# A nanobody at the β-sheet of acylphosphatase

Let's begin with an arginine. It sits on a β-strand of our target, a bacterial acylphosphatase, and our starting nanobody meets it with an aromatic ring, a hydroxyl and a negative charge all at once.

Here is the target: MVTRQRIIFQGRVQGVGFRARTSMIASYYAITGWVRNEPDGTVMLEAQGDEQTLDKFLDELRRKTSGLVEREIHAHVRTVKDESTFEIVSTLHSKTQW

And here is the starting binder: QVQLQESGGGLVQAGGSLRLSCTTSGFTSNNYAVSWFRQAPGEEREFVGAIFLSDGSTYYADSVKGRFTISRDNAKNTFYLQMNSLKTEDTAVYYCAAGRLVRNILIVSERPDYWGQGTQVTVSS

Backbone model:
Amino acid sequence: MVTRQRIIFQGRVQGVGFRARTSMIASYYAITGWVRNEPDGTVMLEAQGDEQTLDKFLDELRRKTSGLVEREIHAHVRTVKDESTFEIVSTLHSKTQW
Amino acid sequence: QVQLQESGGGLVQAGGSLRLSCTTSGFTSNNYAVSWFRQAPGEEREFVGAIFLSDGSTYYADSVKGRFTISRDNAKNTFYLQMNSLKTEDTAVYYCAAGRLVRNILIVSERPDYWGQGTQVTVSS
Repeated sequence: MVTRQRIIFQGRVQGVGFRARTSMIASYYAITGWVRNEPDGTVMLEAQGDEQTLDKFLDELRRKTSGLVEREIHAHVRTVKDESTFEIVSTLHSKTQW
Repeated sequence: QVQLQESGGGLVQAGGSLRLSCTTSGFTSNNYAVSWFRQAPGEEREFVGAIFLSDGSTYYADSVKGRFTISRDNAKNTFYLQMNSLKTEDTAVYYCAAGRLVRNILIVSERPDYWGQGTQVTVSS
């Protein structure tokens, strides 16, 4: 079953190579999505793929980022049609444009 | 074990503000999140936001970020949802809920263990 998860990572997750590490690990799995630094100091990940594949990817990410992540917030979100890549994306400020 | 009760719902004009309260009891540790959910007629229950008891950190759904704020009154075990810049689409029954966290993971799509009875918020144009 193809699902999409949004995960917010809280902790010492910016300025430590977290996004690059996430993208590298993602390249070994059949998943698509993106990872982004947020203005509040967190990292947001959206990852889409088979549920078991997502679980394995997240388990490896947790192992490879041990000690950096204090908290995760998970949400199921709507799948994105025709997504074929996993990307590091720029921080978005549109919702904080005051 | 954990008990929650919402109050403060009512009728408010669009653009207005309203503060909901969630009175709680029975927490045995700080290993919980208190969450607000809402449900409009004919819609599924929607996550609004959460506060973590361990450190007071908060998280908000995109639809309410910047307009809603969750806080805690340490003296009374009361949690607040401050709703500003209300829109007609914010009309719903609002619930506070609490769930024990496993490994500090909050899954917003999962039903928390404990729920209040709900309070109606109606935003008129």

Every structure and outcome you'll meet is a computed prediction, untested by experiment. Residues are numbered sequentially along each chain, not by an antibody scheme.

Our arginine is the target's Arg71, and it faces the binder's CDR2 loop. The binder's CDR3 loop runs alongside the same strand, pairing backbone to backbone with target Glu72 and His74. In each round, a script makes substitutions in the best design so far, and only an improvement is carried forward.

## Around the target's Ile73 and His74

Round one is Y59R+S109A. The binder's Tyr59, in CDR2, rests against target Ile8 and Ile73, while Ser109, in CDR3, only grazes target His74 and His76. With this pair, the binder is predicted to hold the target far less firmly, and no reliable bound arrangement emerges. A charge may be unwelcome beside those isoleucines, but either substitution could be responsible.

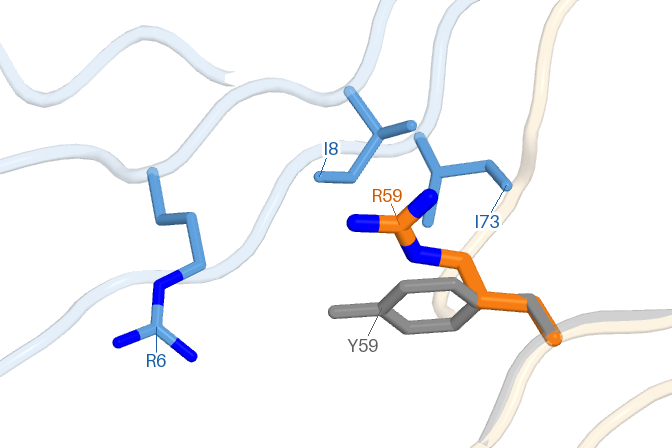
Here is Y59R near target Arg6, Ile8 and Ile73, with the old side chain gray, the new one orange and the target's residues blue. Throughout, dashed lines are the polar contacts of just the one model drawn; the text counts only contacts that most of the models share.

Round two is I105P, at a CDR3 isoleucine that leans on target His74. Compared with the best design so far, it produces much looser predicted binding, with no dependable placement. The residues on either side of it bond to the target's backbone, so proline's rigid ring plausibly distorts the pairing.

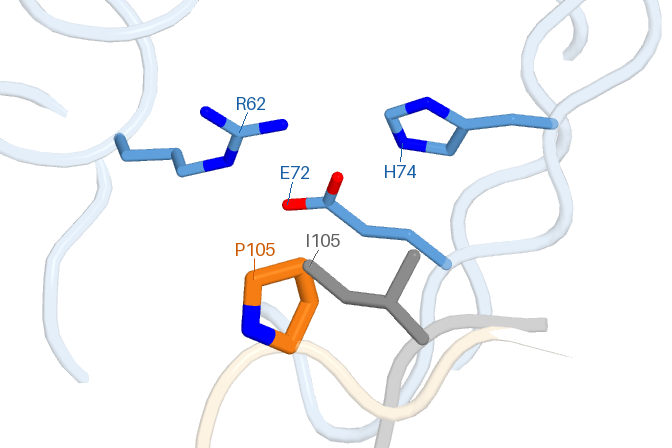
I105P is shown with target Arg62, Glu72 and His74.

Round three, I105T+S109F, replaces that same isoleucine on target His74, along with the serine that skims His74 and His76. This binder shows a large loss of predicted affinity, and its contacts are too uncertain to read. Threonine offers less nonpolar surface and phenylalanine adds bulk, but we can't separate their effects.

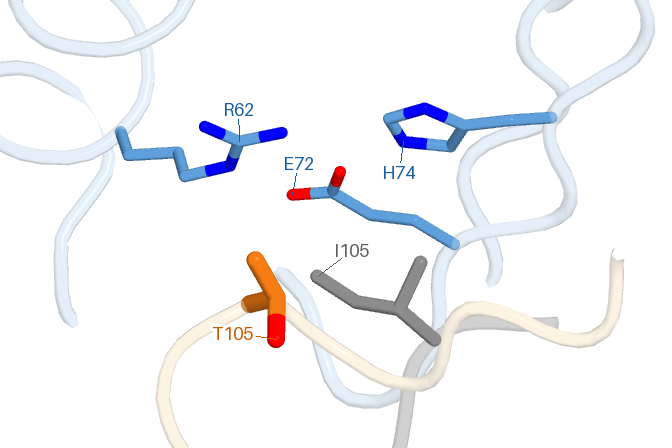
I105T is shown with target Arg62, Glu72 and His74.

Round four takes S109R alone, changing only the serine that brushes target His74 and His76. In this binder, it sharply reduces predicted binding and leaves no trustworthy pose. So a position can matter while hardly touching the target. Perhaps a long, positive side chain is hard to accommodate here.

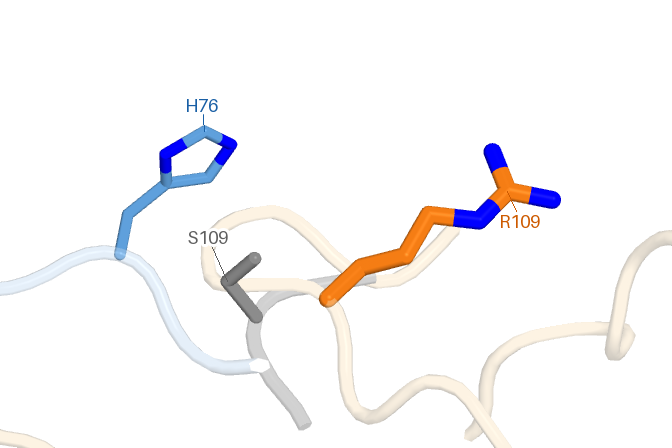
S109R appears beside target His76.

Round five is D55K+Y59H, both in CDR2. Asp55 forms a salt bridge with target Arg71, and Tyr59 covers target Ile8 and Ile73. Think of this pair as a major downgrade to predicted binding. The complex is unresolved, and although repulsion between lysine and Arg71 is a natural suspect, the histidine may contribute too.

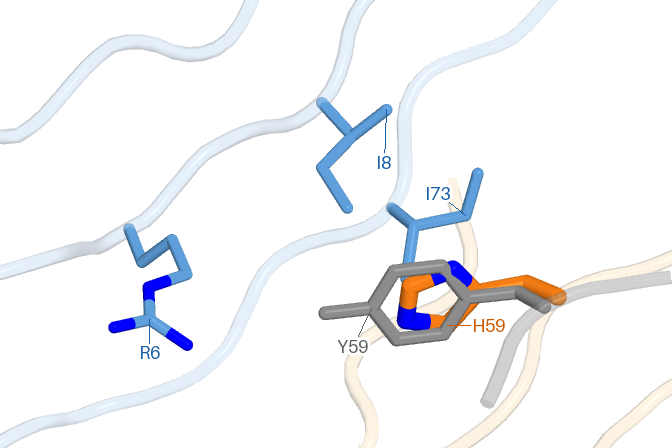
Y59H appears with target Arg6, Ile8 and Ile73.

Round six brings I105K+V108L. Ile105 lies against target His74, while Val108, further along CDR3, bonds to the backbone of His74 and touches Ala75. With these substitutions, the binder is predicted to hold the target about as firmly, so we stay with the starting design.

Leu108 keeps the backbone bond and spreads across target Ile73, His74 and Ala75. Meanwhile, Lys105 comes close to the like charge of target Arg62, and binder Asn104 loses its hydrogen bond to the backbone of target Glu70. Gains and losses may simply cancel.

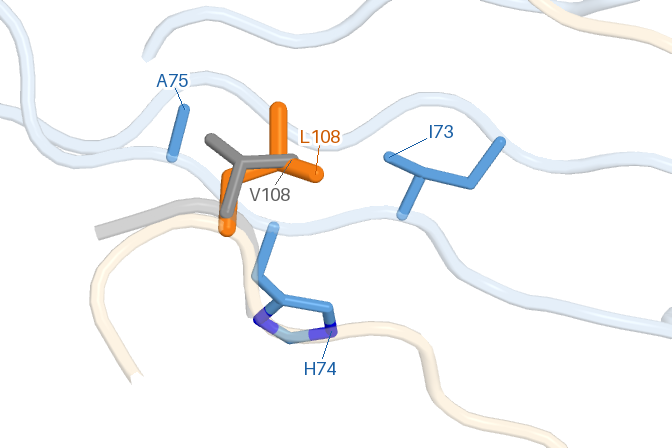
V108L is drawn with target Ile73, His74 and Ala75.

## Arg71 and the paired strands

Round seven is S54E+S57N, in CDR2. Ser54 hydrogen-bonds to target Arg71, and Ser57 makes only glancing contact with target Gln10 and Arg71. Compared with the best design so far, the pair produces tighter predicted binding, and we carry both forward.

Glu54 now makes a salt bridge with Arg71, while Asn57 remains peripheral. Giving the arginine a charged partner in place of a neutral one is the likelier explanation, though the substitutions arrive together and neither can claim the credit.

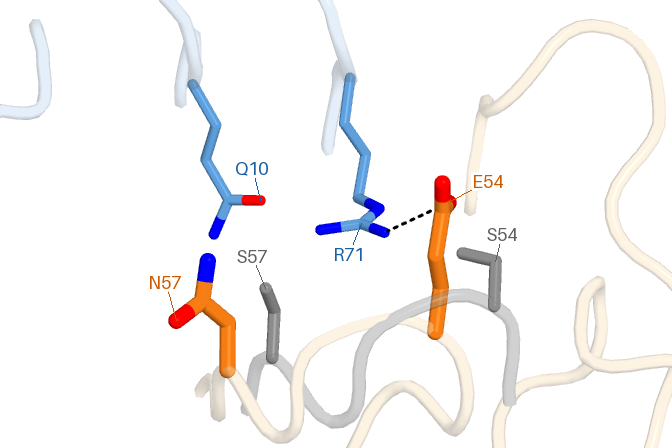
S57N and S54E are shown with target Gln10 and Arg71.

Round eight is V108P, at the valine that touches target Ala75 and pairs with the backbone of His74. Against our updated design, this binder shows a steep loss of predicted affinity and can't be placed with confidence. Proline has no backbone NH to donate and restricts the chain's shape, so it probably disrupts the pairing that leucine preserves.

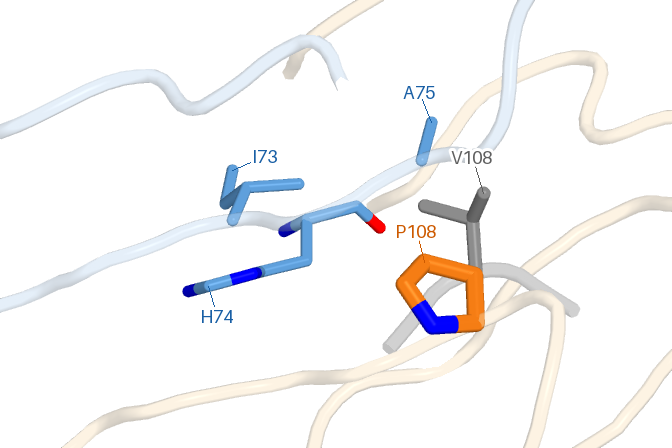
V108P is drawn with target Ile73, His74 and Ala75.

Round nine is L106F. In CDR3, Leu106 bonds through its backbone to target Glu72 and His74 and lays its side chain on Ile73. In this binder, the substitution boosts predicted binding, and we keep it.

Phe106 preserves those contacts, and elsewhere in CDR3, Leu101 now settles against target Arg71. The larger ring may fill the space over Ile73 better and nudge the loop toward the arginine.

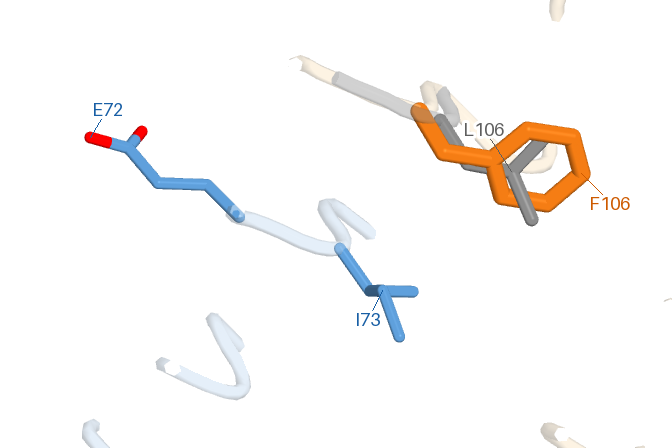
L106F appears with target Glu72 and Ile73.

Round ten is D55G+N57S. Asp55 bridges to target Arg71 but also sits near the negative Glu70, and Asn57 just grazes target Gln10 and Arg71. Think of this pair as roughly neutral for predicted binding. We don't carry it forward.

Gly55 makes no lasting contact, but Ser57 hydrogen-bonds to Gln10 and Arg71, and binder Glu54 adds a backbone hydrogen bond with Arg71. Those bonds, with relief from Glu70, may make up for the missing salt bridge.

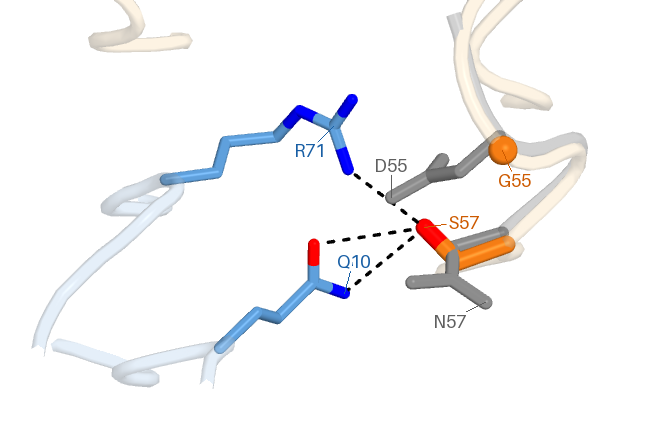
N57S and D55G are shown with target Gln10 and Arg71.

Round eleven is N104D+F106Y. The binder's Asn104 pairs with the backbone of target Glu72, and Phe106 pairs with Glu72 and His74 while covering Ile73. With these substitutions, the binder is expected to hold the target much less firmly, and no convincing complex forms. Aspartate might be repelled by target Glu70 and Glu72, or tyrosine's hydroxyl might be buried without a partner. We can't tell which.

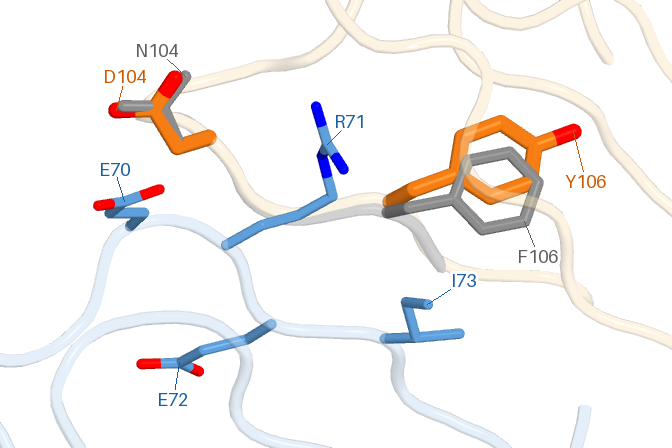
F106Y and N104D appear with target Glu70, Arg71, Glu72 and Ile73.

## The isoleucine patch and the histidines

Round twelve is Y59W, at the tyrosine lying over target Ile8 and Ile73. Compared with the best design so far, it produces looser predicted binding. Yet Trp59 still touches both isoleucines and reaches target Met44 as well. The contacts don't explain the loss, and they remind us that touching more of the target needn't help.

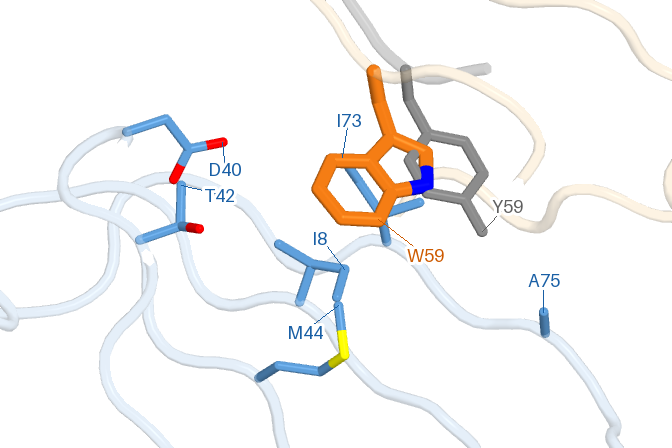
Y59W is drawn among target Ile8, Asp40, Thr42, Met44, Ile73 and Ala75.

Round thirteen is I105H. By now, Ile105 rests on both Glu72 and His74 of the target. The binder carrying histidine shows a large loss of predicted affinity, with no reliable pose to inspect. Isoleucine's branched shape favors an extended strand, which may be its value here. Still, lysine is tolerated in the company of V108L, so the requirement isn't absolute.

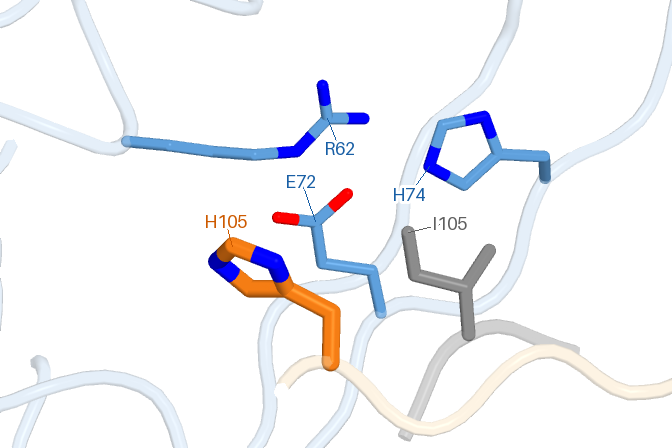
I105H is shown with target Arg62, Glu72 and His74.

Round fourteen is F52L+S109V. Phe52, in CDR2, presses against target Arg71 and Ile73, while Ser109 now brushes only His76. In this binder, the pair greatly reduces predicted binding and leaves the placement uncertain. Leucine may be a poor stand-in for a flat ring against arginine, though we can't rule out the valine.

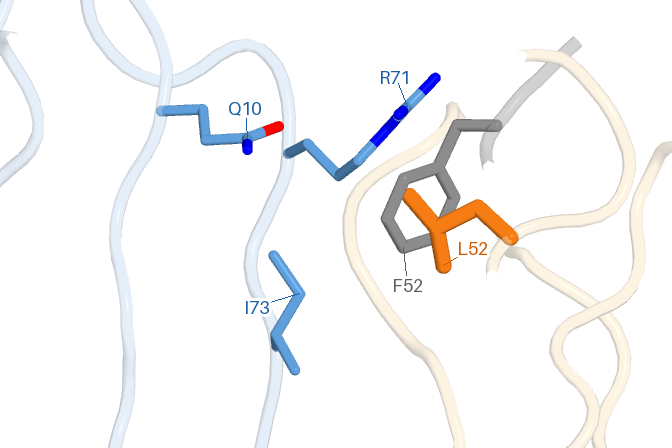
F52L appears with target Gln10, Arg71 and Ile73.

Round fifteen returns to S109R, now in a design carrying Glu54, Asn57 and Phe106, where the serine scarcely reaches target His76. Think of it as a severe downgrade to predicted binding. Arg109 finds no stable partner on the target, so the contacts offer little explanation. The same result in two backgrounds does suggest that arginine's size or charge is at fault.

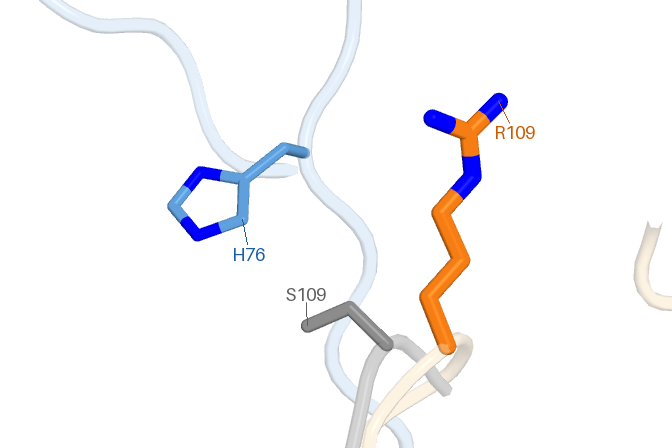
S109R is drawn beside target His76.

Round sixteen is Y59S+S109D, replacing the tyrosine on target Ile8 and Ile73 and the serine at the fringe of His76. With this pair, the binder is predicted to hold the target more firmly, and both substitutions go forward.

Ser59 only skims target Ile8, Gln10 and Ile73, and Asp109 lightly touches Ala75 and His76. Such faint contacts don't account for the gain. A small residue at 59 might let the binder seat more easily, and a negative charge at 109 might suit a spot where arginine fares badly, but neither is tested alone.

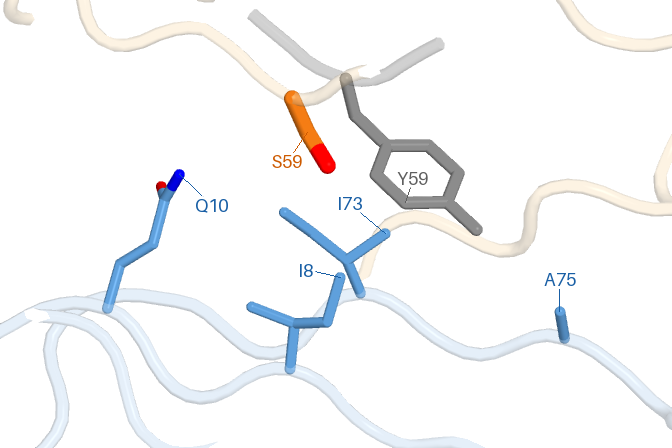
Y59S is shown with target Ile8, Gln10, Ile73 and Ala75.

## The neighbors of Arg71

Round seventeen is D55E+L101D. Asp55 bridges to target Arg71 close to Glu70, and Leu101 lies against that same arginine. Compared with the best design so far, the pair produces far looser predicted binding, without a credible bound structure. Trading leucine's packing for another acid may crowd too much negative charge near Glu70, and the longer glutamate may also fit poorly.

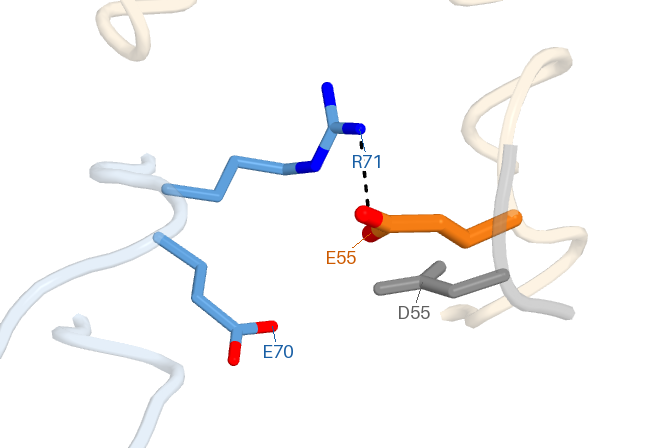
D55E appears with target Glu70 and Arg71.

Round eighteen is N57Y+V108N. Asn57 has slight contact with target Gln10 and Arg71, while Val108 bonds to the backbone of target His74 and nestles against His74 and Ala75. This binder shows a heavy loss of predicted affinity, and we can't assign new contacts. Polar asparagine may suit position 108 less well than valine or leucine, or tyrosine may be too bulky at 57.

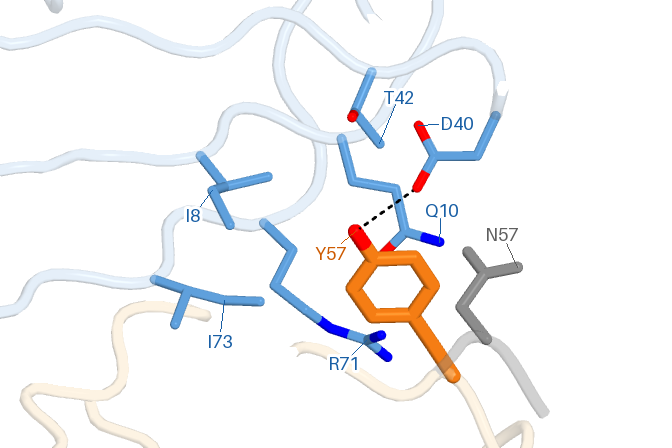
N57Y is drawn among target Ile8, Gln10, Asp40, Thr42, Arg71 and Ile73.

## The whole interface

The best design overall comes from round sixteen. It carries S54E+S57N+Y59S+L106F+S109D, its interface is modelled with confidence, and its predicted binding is far better than that of the starting design.

Here is its sequence: QVQLQESGGGLVQAGGSLRLSCTTSGFTSNNYAVSWFRQAPGEEREFVGAIFLEDGNTSYADSVKGRFTISRDNAKNTFYLQMNSLKTEDTAVYYCAAGRLVRNIFIVDERPDYWGQGTQVTVSS

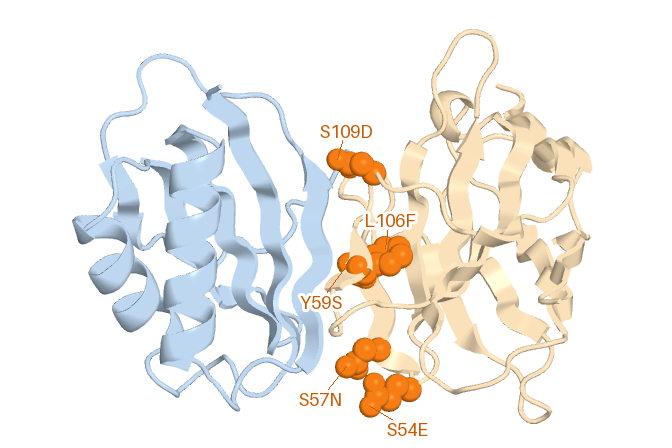
The whole final complex shows the target in pale blue and the binder in pale orange, with side chains that differ from the start as orange spheres.

So what does this target want? First, the predictions favor a CDR3 that pairs with its strand, with binder residues 104, 106 and 108 bonding to the backbone of target Glu72 and His74. They favor hydrophobic side chains along that stretch: isoleucine at 105, phenylalanine at 106 over target Ile73, and valine or possibly leucine at 108.

Second, they favor surrounding target Arg71 with both packing and charge. The binder's Phe52 and Leu101 supply the packing, and Glu54 and Asp55 the salt bridges, although Asp55 appears replaceable when nearby hydrogen bonds take over. Further out, binder Asp62 in the framework bridges to target Arg6, and binder Thr58 makes a backbone hydrogen bond with target Gln10, though neither position is varied. A small serine at binder position 59 and an aspartate at 109 are favored as a pair.

As for what to avoid in the binder, the predictions count directly against proline at 105 or 108, histidine at 105, arginine at 109 and tryptophan at 59. More tentatively, because the evidence comes from paired substitutions, they discourage a positive charge at 55, extra acids at 101 or 104, a polar side chain at 108, and giving up the aromatic ring at 52.